# Reading an antibody interface with an EFTu/EF1A domain protein

The target is the translation elongation factor EFTu/EF1A C-terminal domain-containing protein from Bacillota.

Target sequence: MLLLEAEIYLHKPSDSASALKNDLETRHIIRPSINFGNDQLFSGDIWALHQEKMFYRGVNYTVLIKMPTIESEAFESIGRFVRPGNSFRIQTGLRVIGTGTIKDYIYEE

Starting antibody Fv, numbered sequentially along each chain: VH: QITLKESGPTLVKPTQTLTLTCTVSGFSVKNNDVHWIRQPPGKALEWLGVIEWDGKIEYNAAFMSRLTITKDNSKNQVVLTMNNMDPVDTATYYCARANDLSPILEYWGQGTLVTVSS VL: DIQMTQSPSSLSASVGDRVTITCKASQDIHHNLAWYQQKPGKAPKLLIYDTDNRRTGVPDRFSGSGYGTDFTFTISSLQPEDIATYFCQQYWGLSLTFGQGTKLEIK

Computed backbone of the complex, before any changes:
């Protein structure tokens, strides 16, 4: 399982035509796809780190992203993309709804 | 309370144009995406298309040559028009509202059965 | 288009039985799969989205699992009110597609 600490930004409608239409409540499971690049997409569960009740579009948040579908073989193939300072895209299907920057990570077997 | 209701003719002759109206309550079509889906009797659901909050439209490629989706934000209505109806188009027609993050169909109308027969 | 293949097409089980329905996608859809229940004469009702998330108010006997192309829907202990047809739906692509359905009957 890959665990990310990241800063995320959900696009506003003024930033992108593909932006979400609503802000996200943190009490619901938030499971987008994380695109590290190289067209490899993985499900990630986004969790608030500072008891935020909402993720507003257009605001930066530091979050935890739990990625349980990434096992050792997959992590080895994507390892060069999973580095502090590297960016990623946040998607639902093919729709890009935001971006993030990796701050730290832990891979647990 | 969020509701959607399909209205229009229940009988259509072959070659005629079908027009169905989805009237919604408890949300606005200005701010939400509305889908059209049909289900032939005893068969699988078929997605027809979506009109997005900003007016963008995606059609199922199998139907796009005869299908038009429009909306009227002031009336809170979405309109489906399907040309050149054939008996194989006999189905229950639904409108539905999708979730924003995951385009799942959370709220459905009750559906309307449209029969295409001479 | 992404094809969704469901099996079995019909299933008969007794109250209290564990019921399993599968859905296979023609390409990788990651977690982007939902399960619907449809009772005769009614519109479909969303039960599960994003593979394993139950919608608010859905009983915990309903569950989902899988990832990528192979997905499973489970009723842990079948109840009489669970007589329905069950469908999967993918939403990875721009077009939505549905499985052909599994008709569930009580013995």
């Amino acid at each position: 399982m890959l665990l990310l600490e990241a800063e995320i930004y959900l696009h506003k409608p003024s930033d992108s035509a593909s932006a979400l239409k609503n802000d996200l409540e943190t009490r619901h499971i938030i499971r987008p796809s994380i695109n590290f690049g190289n067209d490899q997409l993985f499900s990630g569960d986004i969790w608030a780190l500072h008891q935020e009740k909402m993720f507003y579009r257009g605001v930066n948040y530091t979050v935890l992203i739990k990625m349980p579908t990434i096992e050792s073989e997959a992590f080895e193939s994507i390892g060069r993309f999973v580095r502090p300072g590297n960016s990623f895209r946040i998607q639902t299907g093919l729709r890009v709804i935001g971006t993030g920057t990796i701050k730290d990570y832990i891979y647990e077997e | 309370q969020i509701t959607l209701k399909e209205s229009g003719p229940t009988l259509v002759k072959p070659t005629q144009t079908l027009t169905l109206t989805c009237t919604v309550s408890g949300f606005s079509v200005k701010n939400n995406d509305v889908h059209w889906i049909r289900q032939p009797p005893g068969k699988a659901l078929e997605w027809l298309g979506v009109i997005e909050w900003d007016g963008k439209i995606e059609y199922n490629a199998a139907f796009m040559s005869r299908l038009t989706i429009t909306k009227d934000n002031s009336k809170n209505q979405v309109v489906l028009t399907m040309n050149n109806m054939d008996p194989v188009d006999t189905a229950t027609y639904y409108c539905a509202r999708a979730n924003d993050l995951s385009p799942i169909l959370e709220y459905w109308g009750q559906g309307t059965l449209v029969t295409v027969s001479s | 288009d992404i094809q969704m293949t469901q099996s079995p097409s019909s299933l008969s089980a007794s109250v209290g039985d564990r019921v399993t329905i599968t859905c296979k996608a023609s390409q990788d859809i990651h977690h982007n799969l939902a399960w619907y229940q449809q009772k005769p004469g009614k519109a479909p009702k969303l039960l599960i989205y994003d593979t394993d998330n139950r919608r608010t108010g859905v009983p915990d006997r309903f569950s989902g699992s899988g990832y990528g192309t192979d997905f499973t829907f489970t009723i842990s202990s079948l109840q009489p009110e669970d007589i329905a047809t069950y469908f999967c739906q993918q939403y990875w692509g721009l077009s939505l597609t549905f499985g052909q359905g599994t008709k569930l009957e009580i013995k």

Every structure and outcome here reflects how a predictive model sees the interface, and none was measured in a lab.

## The heavy-chain loops around target K21

What does heavy-chain D100Y do in CDR-H3?

Result: The modelled interface deteriorates sharply relative to the starting design. D100 forms salt bridges with target K21 and R95, hydrogen bonds to the backbone of target K21 and N22, and rests against target L20. With tyrosine, the antibody can no longer be placed confidently. A bulky, neutral ring probably cannot replace a compact acid between two positive charges.

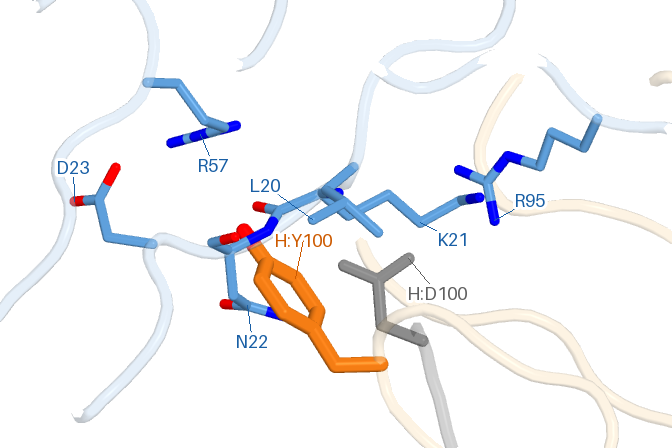
Heavy-chain D100Y laid onto the earlier design's pose, with the old side chain gray, the new one orange, and target L20, K21, N22, D23, R57 and R95 blue. The close-ups each come from a single predicted structure, whose polar contacts are dashed; the discussion ignores those that don't recur across predictions.

How does heavy-chain W53D fare in CDR-H2?

Result: It is predicted to boost binding greatly, and this mutant becomes the best design so far. Tryptophan only leans on target K21, while aspartate keeps that contact and adds a salt bridge, a plausible source of the gain in this setting. Elsewhere, light-chain Y67 gains a hydrogen bond to target S43, and light-chain W92 loses contact with target L94.

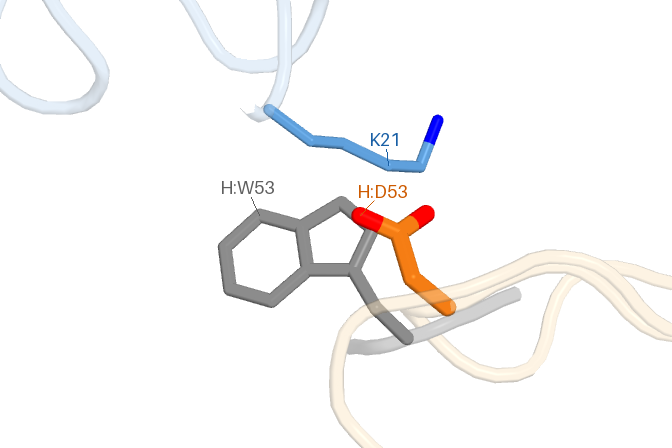
Heavy-chain W53D beside target K21.

## CDR-H3 and CDR-L2

What happens when heavy-chain D100V and L101D are combined with light-chain N53I?

Result: The combination is computed to be strongly unfavorable. Beforehand, D100 pairs with target R95, L101 lies against target L20 and I30, and N53 touches target I29. The mutant has no reliable pose. Removing an acid from a polar site and adding one to a greasy patch could both hurt, but the three effects cannot be separated.

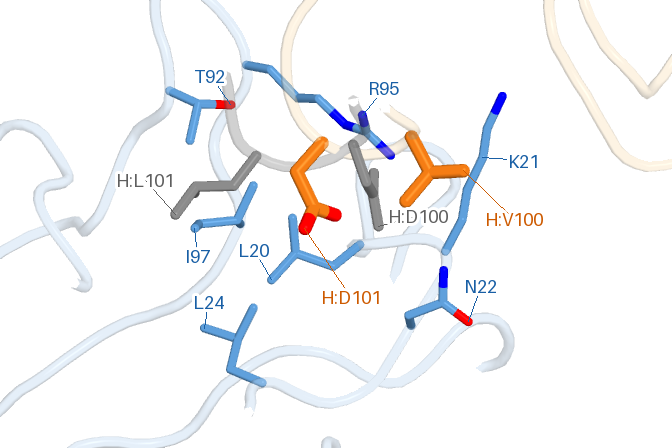
Heavy-chain L101D and D100V with target L20, K21, N22, L24, T92, R95 and I97.

What about light-chain D50S, in CDR-L2?

Result: Predicted binding diminishes steeply. D50 hydrogen bonds to target R31 through its own backbone, which serine could also do, so that contact does not explain why the pose becomes uncertain. The negative charge near the arginine may matter.

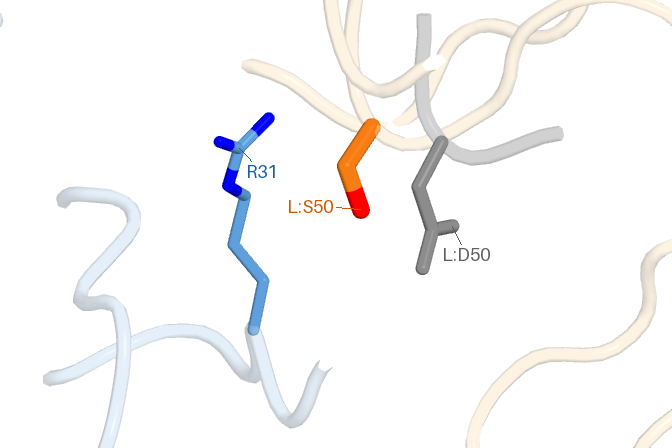
Light-chain D50S beside target R31.

How does the interface respond to heavy-chain P103N in CDR-H3?

Result: In the model it deteriorates severely. Proline only grazes target T92, yet asparagine leaves no dependable placement. Because proline restricts the backbone, it may serve to hold CDR-H3 in shape.

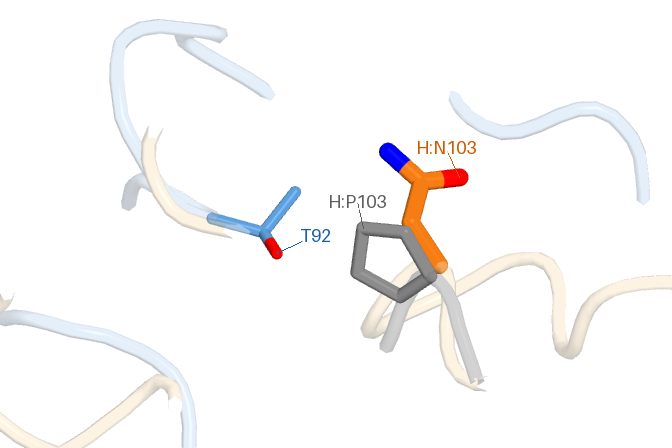
Heavy-chain P103N beside target T92.

What is the effect of light-chain D50W?

Result: This substitution is computed to be highly unfavorable. Where aspartate has its backbone bond to target R31, tryptophan yields no trustworthy pose. Small serine and large tryptophan fare alike, which suggests that aspartate's charge or local geometry counts for more than size alone.

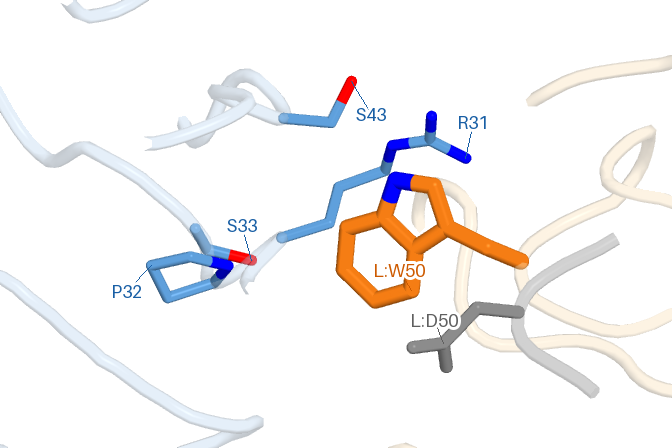
Light-chain D50W with target R31, P32, S33 and S43.

Further along CDR-L2, what does light-chain N53L do?

Result: The modelled interface improves, and N53L joins heavy-chain W53D in the best design so far. Asparagine touches only target I29, whereas leucine also reaches target R31. A nonpolar side chain probably suits both the isoleucine and the arginine's hydrocarbon stem. Light-chain W92 also regains its contact with target L94.

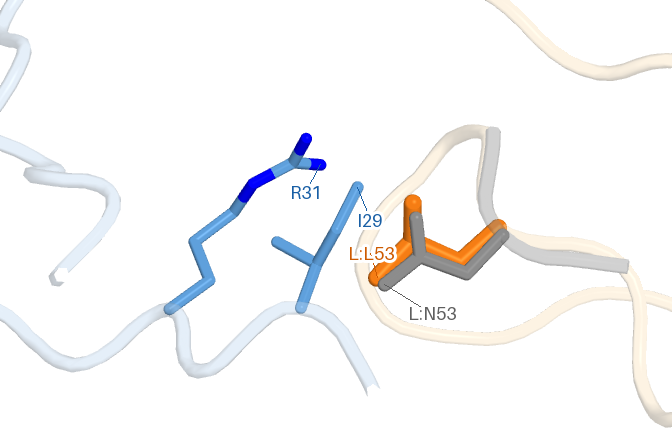
Light-chain N53L with target I29 and R31.

## CDR-H2, CDR-L2 and the edge of the interface

What follows from heavy-chain D53W, D54N and I57T together in CDR-H2?

Result: Predicted binding is about the same, so the best design so far stays. Restoring tryptophan keeps the contact with target K21 but removes that salt bridge, while positions 54 and 57 make no stable target contact before or after. Heavy-chain D100 picks up a salbridge-forming role with K21. That, or the two accompanying substitutions, may explain why undoing W53D costs so little here.

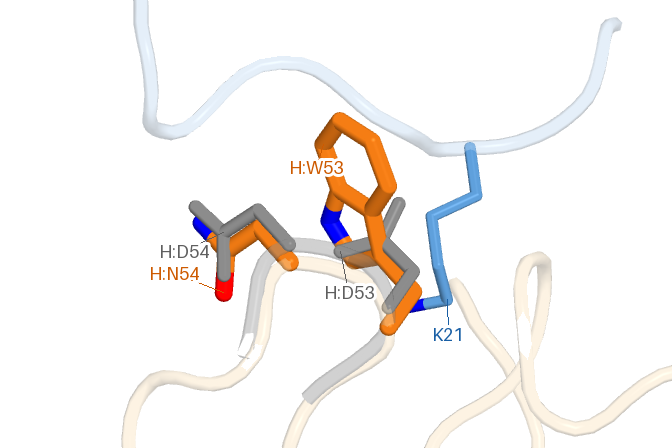
Heavy-chain D53W and D54N with target K21.

How do light-chain D50N, D52S and L53F fare as a group?

Result: They are predicted to diminish binding greatly. All three original residues engage target R31: D50 by a backbone hydrogen bond, D52 by a salt bridge and L53 by packing. The mutant cannot be positioned with confidence. Stripping two acids from beside an arginine is a likely cause, though the larger phenylalanine could contribute.

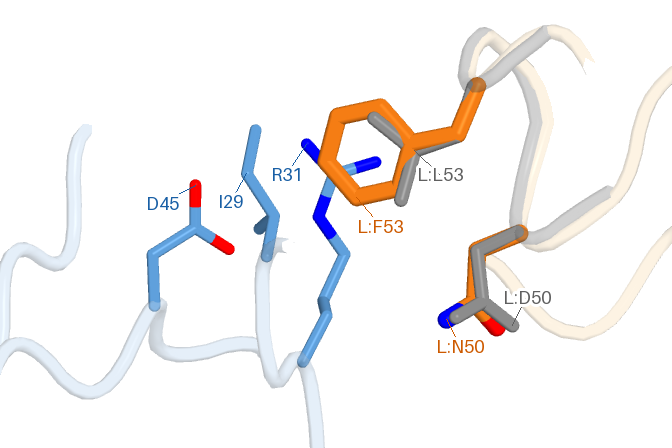
Light-chain L53F and D50N laid onto the earlier design's pose, with target I29, R31 and D45.

What happens with heavy-chain D54N and I57T plus I104A in CDR-H3?

Result: The trio is computed to be favorable, and all three are carried into the best design so far. None of these positions makes a stable target contact, before or after. Heavy-chain D33 even loses its packing against target K21, and heavy-chain D100 its backbone bond to target R95, so the contacts do not explain the gain. An indirect effect on loop shape is possible, but no single substitution can take the credit.

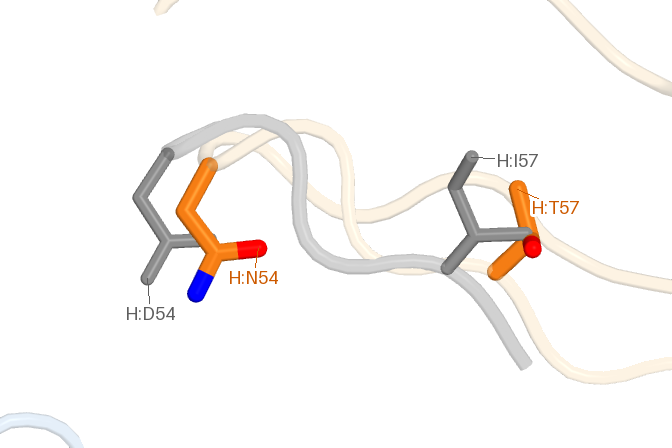
Heavy-chain D54N and I57T, with no target residue close enough to draw.

## CDR-H1 and CDR-L1

What does heavy-chain D33E do in CDR-H1?

Result: The modelled interface deteriorates markedly. Aspartate forms a salt bridge with target K21, which glutamate hardly touches. Heavy-chain D100 also loses its contacts with target L20 and K21, while it and heavy-chain N32 form new hydrogen bonds to target N22. The charge is unchanged, so one extra methylene appears enough to upset the arrangement around the lysine.

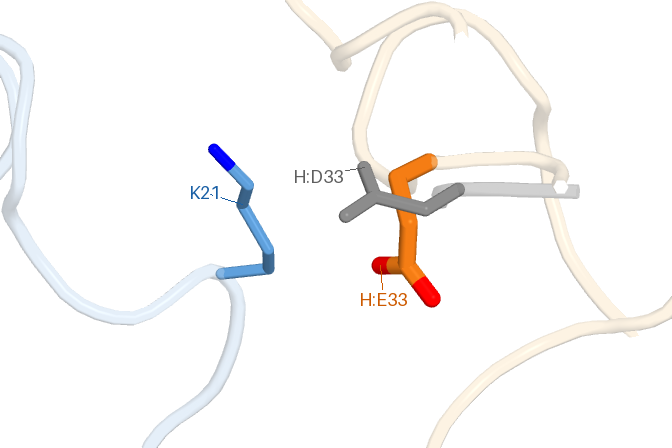
Heavy-chain D33E beside target K21.

And light-chain H31N, in CDR-L1?

Result: It is predicted to diminish binding sharply. Histidine sits against target R31 and S43, hydrogen bonding to S43 and to the R31 backbone. With asparagine, no convincing pose emerges. Its amide can form hydrogen bonds too, but probably lacks the ring's reach and packing surface.

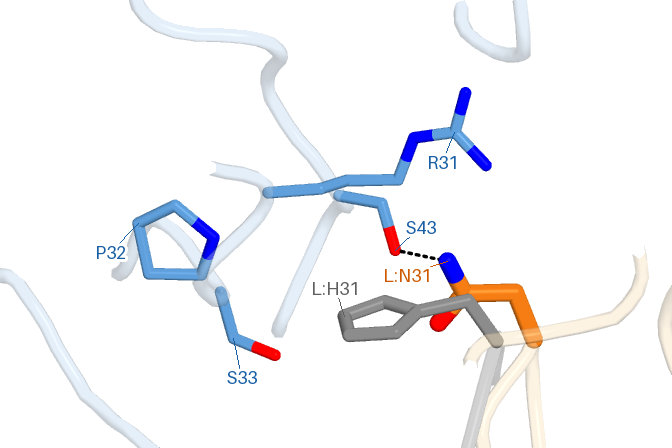
Light-chain H31N with target R31, P32, S33 and S43.

## CDR-H3 and CDR-L3

How does heavy-chain L101K fare?

Result: This mutant is computed to be very unfavorable. Leucine nestles among target L20, L24, I30 and P32, and its backbone bonds to target T92. Lysine leaves the antibody's position uncertain. As with the earlier mutant containing L101D, a charge seems poorly suited to this hydrophobic patch.

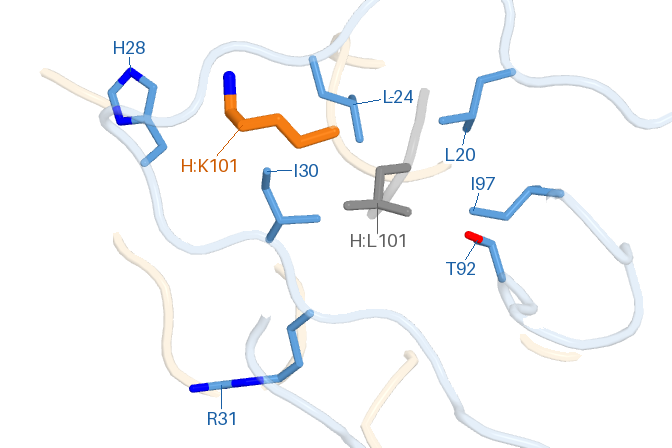
Heavy-chain L101K with target L20, L24, H28, I30, R31, T92 and I97.

What is the effect of heavy-chain D100I?

Result: The modelled interface deteriorates greatly. Isoleucine touches target L20 and N22, but aspartate's salt bridge to target R95 and its hydrogen bonds to the target K21 and N22 backbone are gone. Together with the tyrosine and valine mutants, this suggests that nonpolar contact cannot replace the carboxylate.

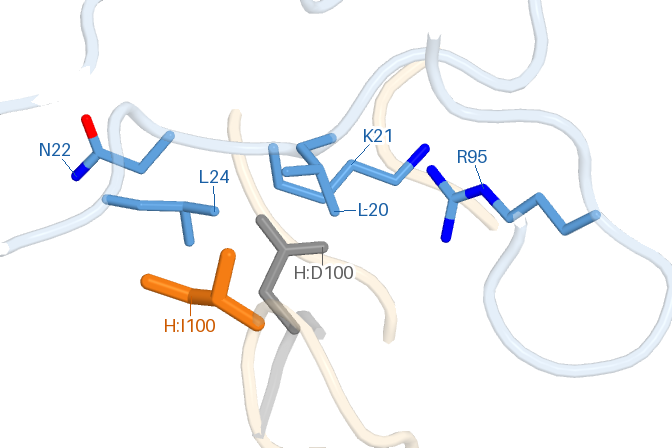
Heavy-chain D100I with target L20, K21, N22, L24 and R95.

What about heavy-chain L101I?

Result: It is computed to be roughly neutral, and leucine stays. Isoleucine keeps the contacts with target L20 and L24 and the backbone bond to T92, trading target I30 and P32 for I97. The patch appears to accept either aliphatic shape.

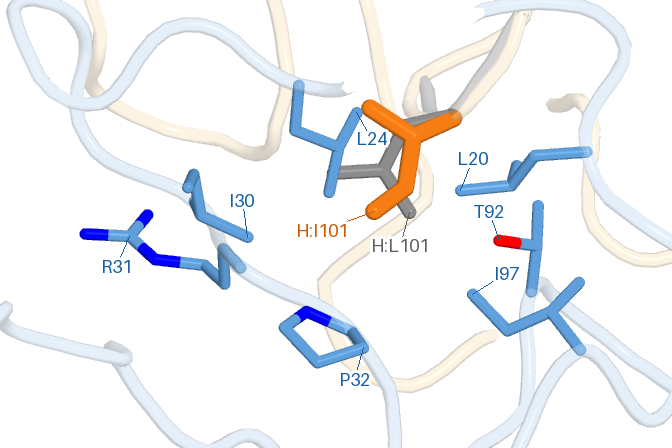
Heavy-chain L101I with target L20, L24, I30, R31, P32, T92 and I97.

What does light-chain W92Y do in CDR-L3?

Result: Predicted binding is essentially unchanged, so tryptophan is retained. In the best design so far, W92 rests on target L41, while tyrosine also touches target G93 and L94. Either aromatic ring seems adequate, and the added contacts bring no clear advantage.

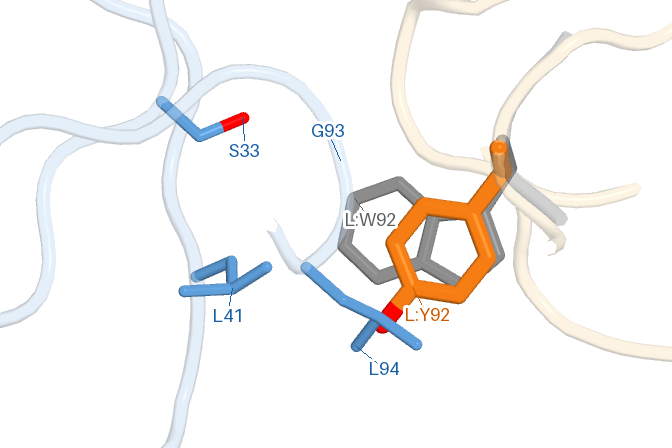
Light-chain W92Y with target S33, L41, G93 and L94.

## The interface as a whole

The best design overall carries heavy-chain W53D, D54N, I57T and I104A with light-chain N53L. Its interface is predicted with confidence and is computed to be far more favorable than that of the start.

Final sequence: VH: QITLKESGPTLVKPTQTLTLTCTVSGFSVKNNDVHWIRQPPGKALEWLGVIEDNGKTEYNAAFMSRLTITKDNSKNQVVLTMNNMDPVDTATYYCARANDLSPALEYWGQGTLVTVSS VL: DIQMTQSPSSLSASVGDRVTITCKASQDIHHNLAWYQQKPGKAPKLLIYDTDLRRTGVPDRFSGSGYGTDFTFTISSLQPEDIATYFCQQYWGLSLTFGQGTKLEIK

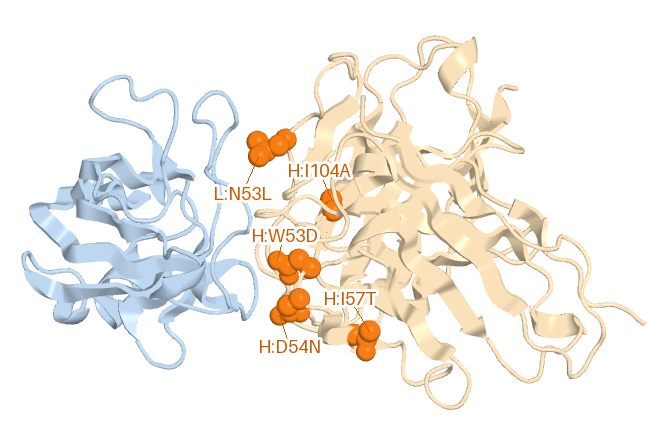
The whole final complex, with the target pale blue, the binder pale orange and side chains that differ from the start as orange spheres.

Around target K21 and R95, the predictions favor short acids. Heavy-chain D33 pairs with K21, and heavy-chain D100 pairs with R95 while bonding to the target backbone. Heavy-chain D53 also pairs with K21, though its advantage seems to depend on context. The nearby hydrophobic patch favors leucine or isoleucine at heavy-chain 101, and proline is preferred at heavy-chain 103.

Around target R31, the models favor acids at light-chain 50 and 52, leucine at light-chain 53, and histidine at light-chain 31, which also bonds to target S43. Against target L41, light-chain 92 can be tryptophan or tyrosine.

The predictions argue against lengthening heavy-chain D33, neutralizing heavy-chain D100 or light-chain D50, placing a charge at heavy-chain 101, and assuming that a residue with little target contact is free to change.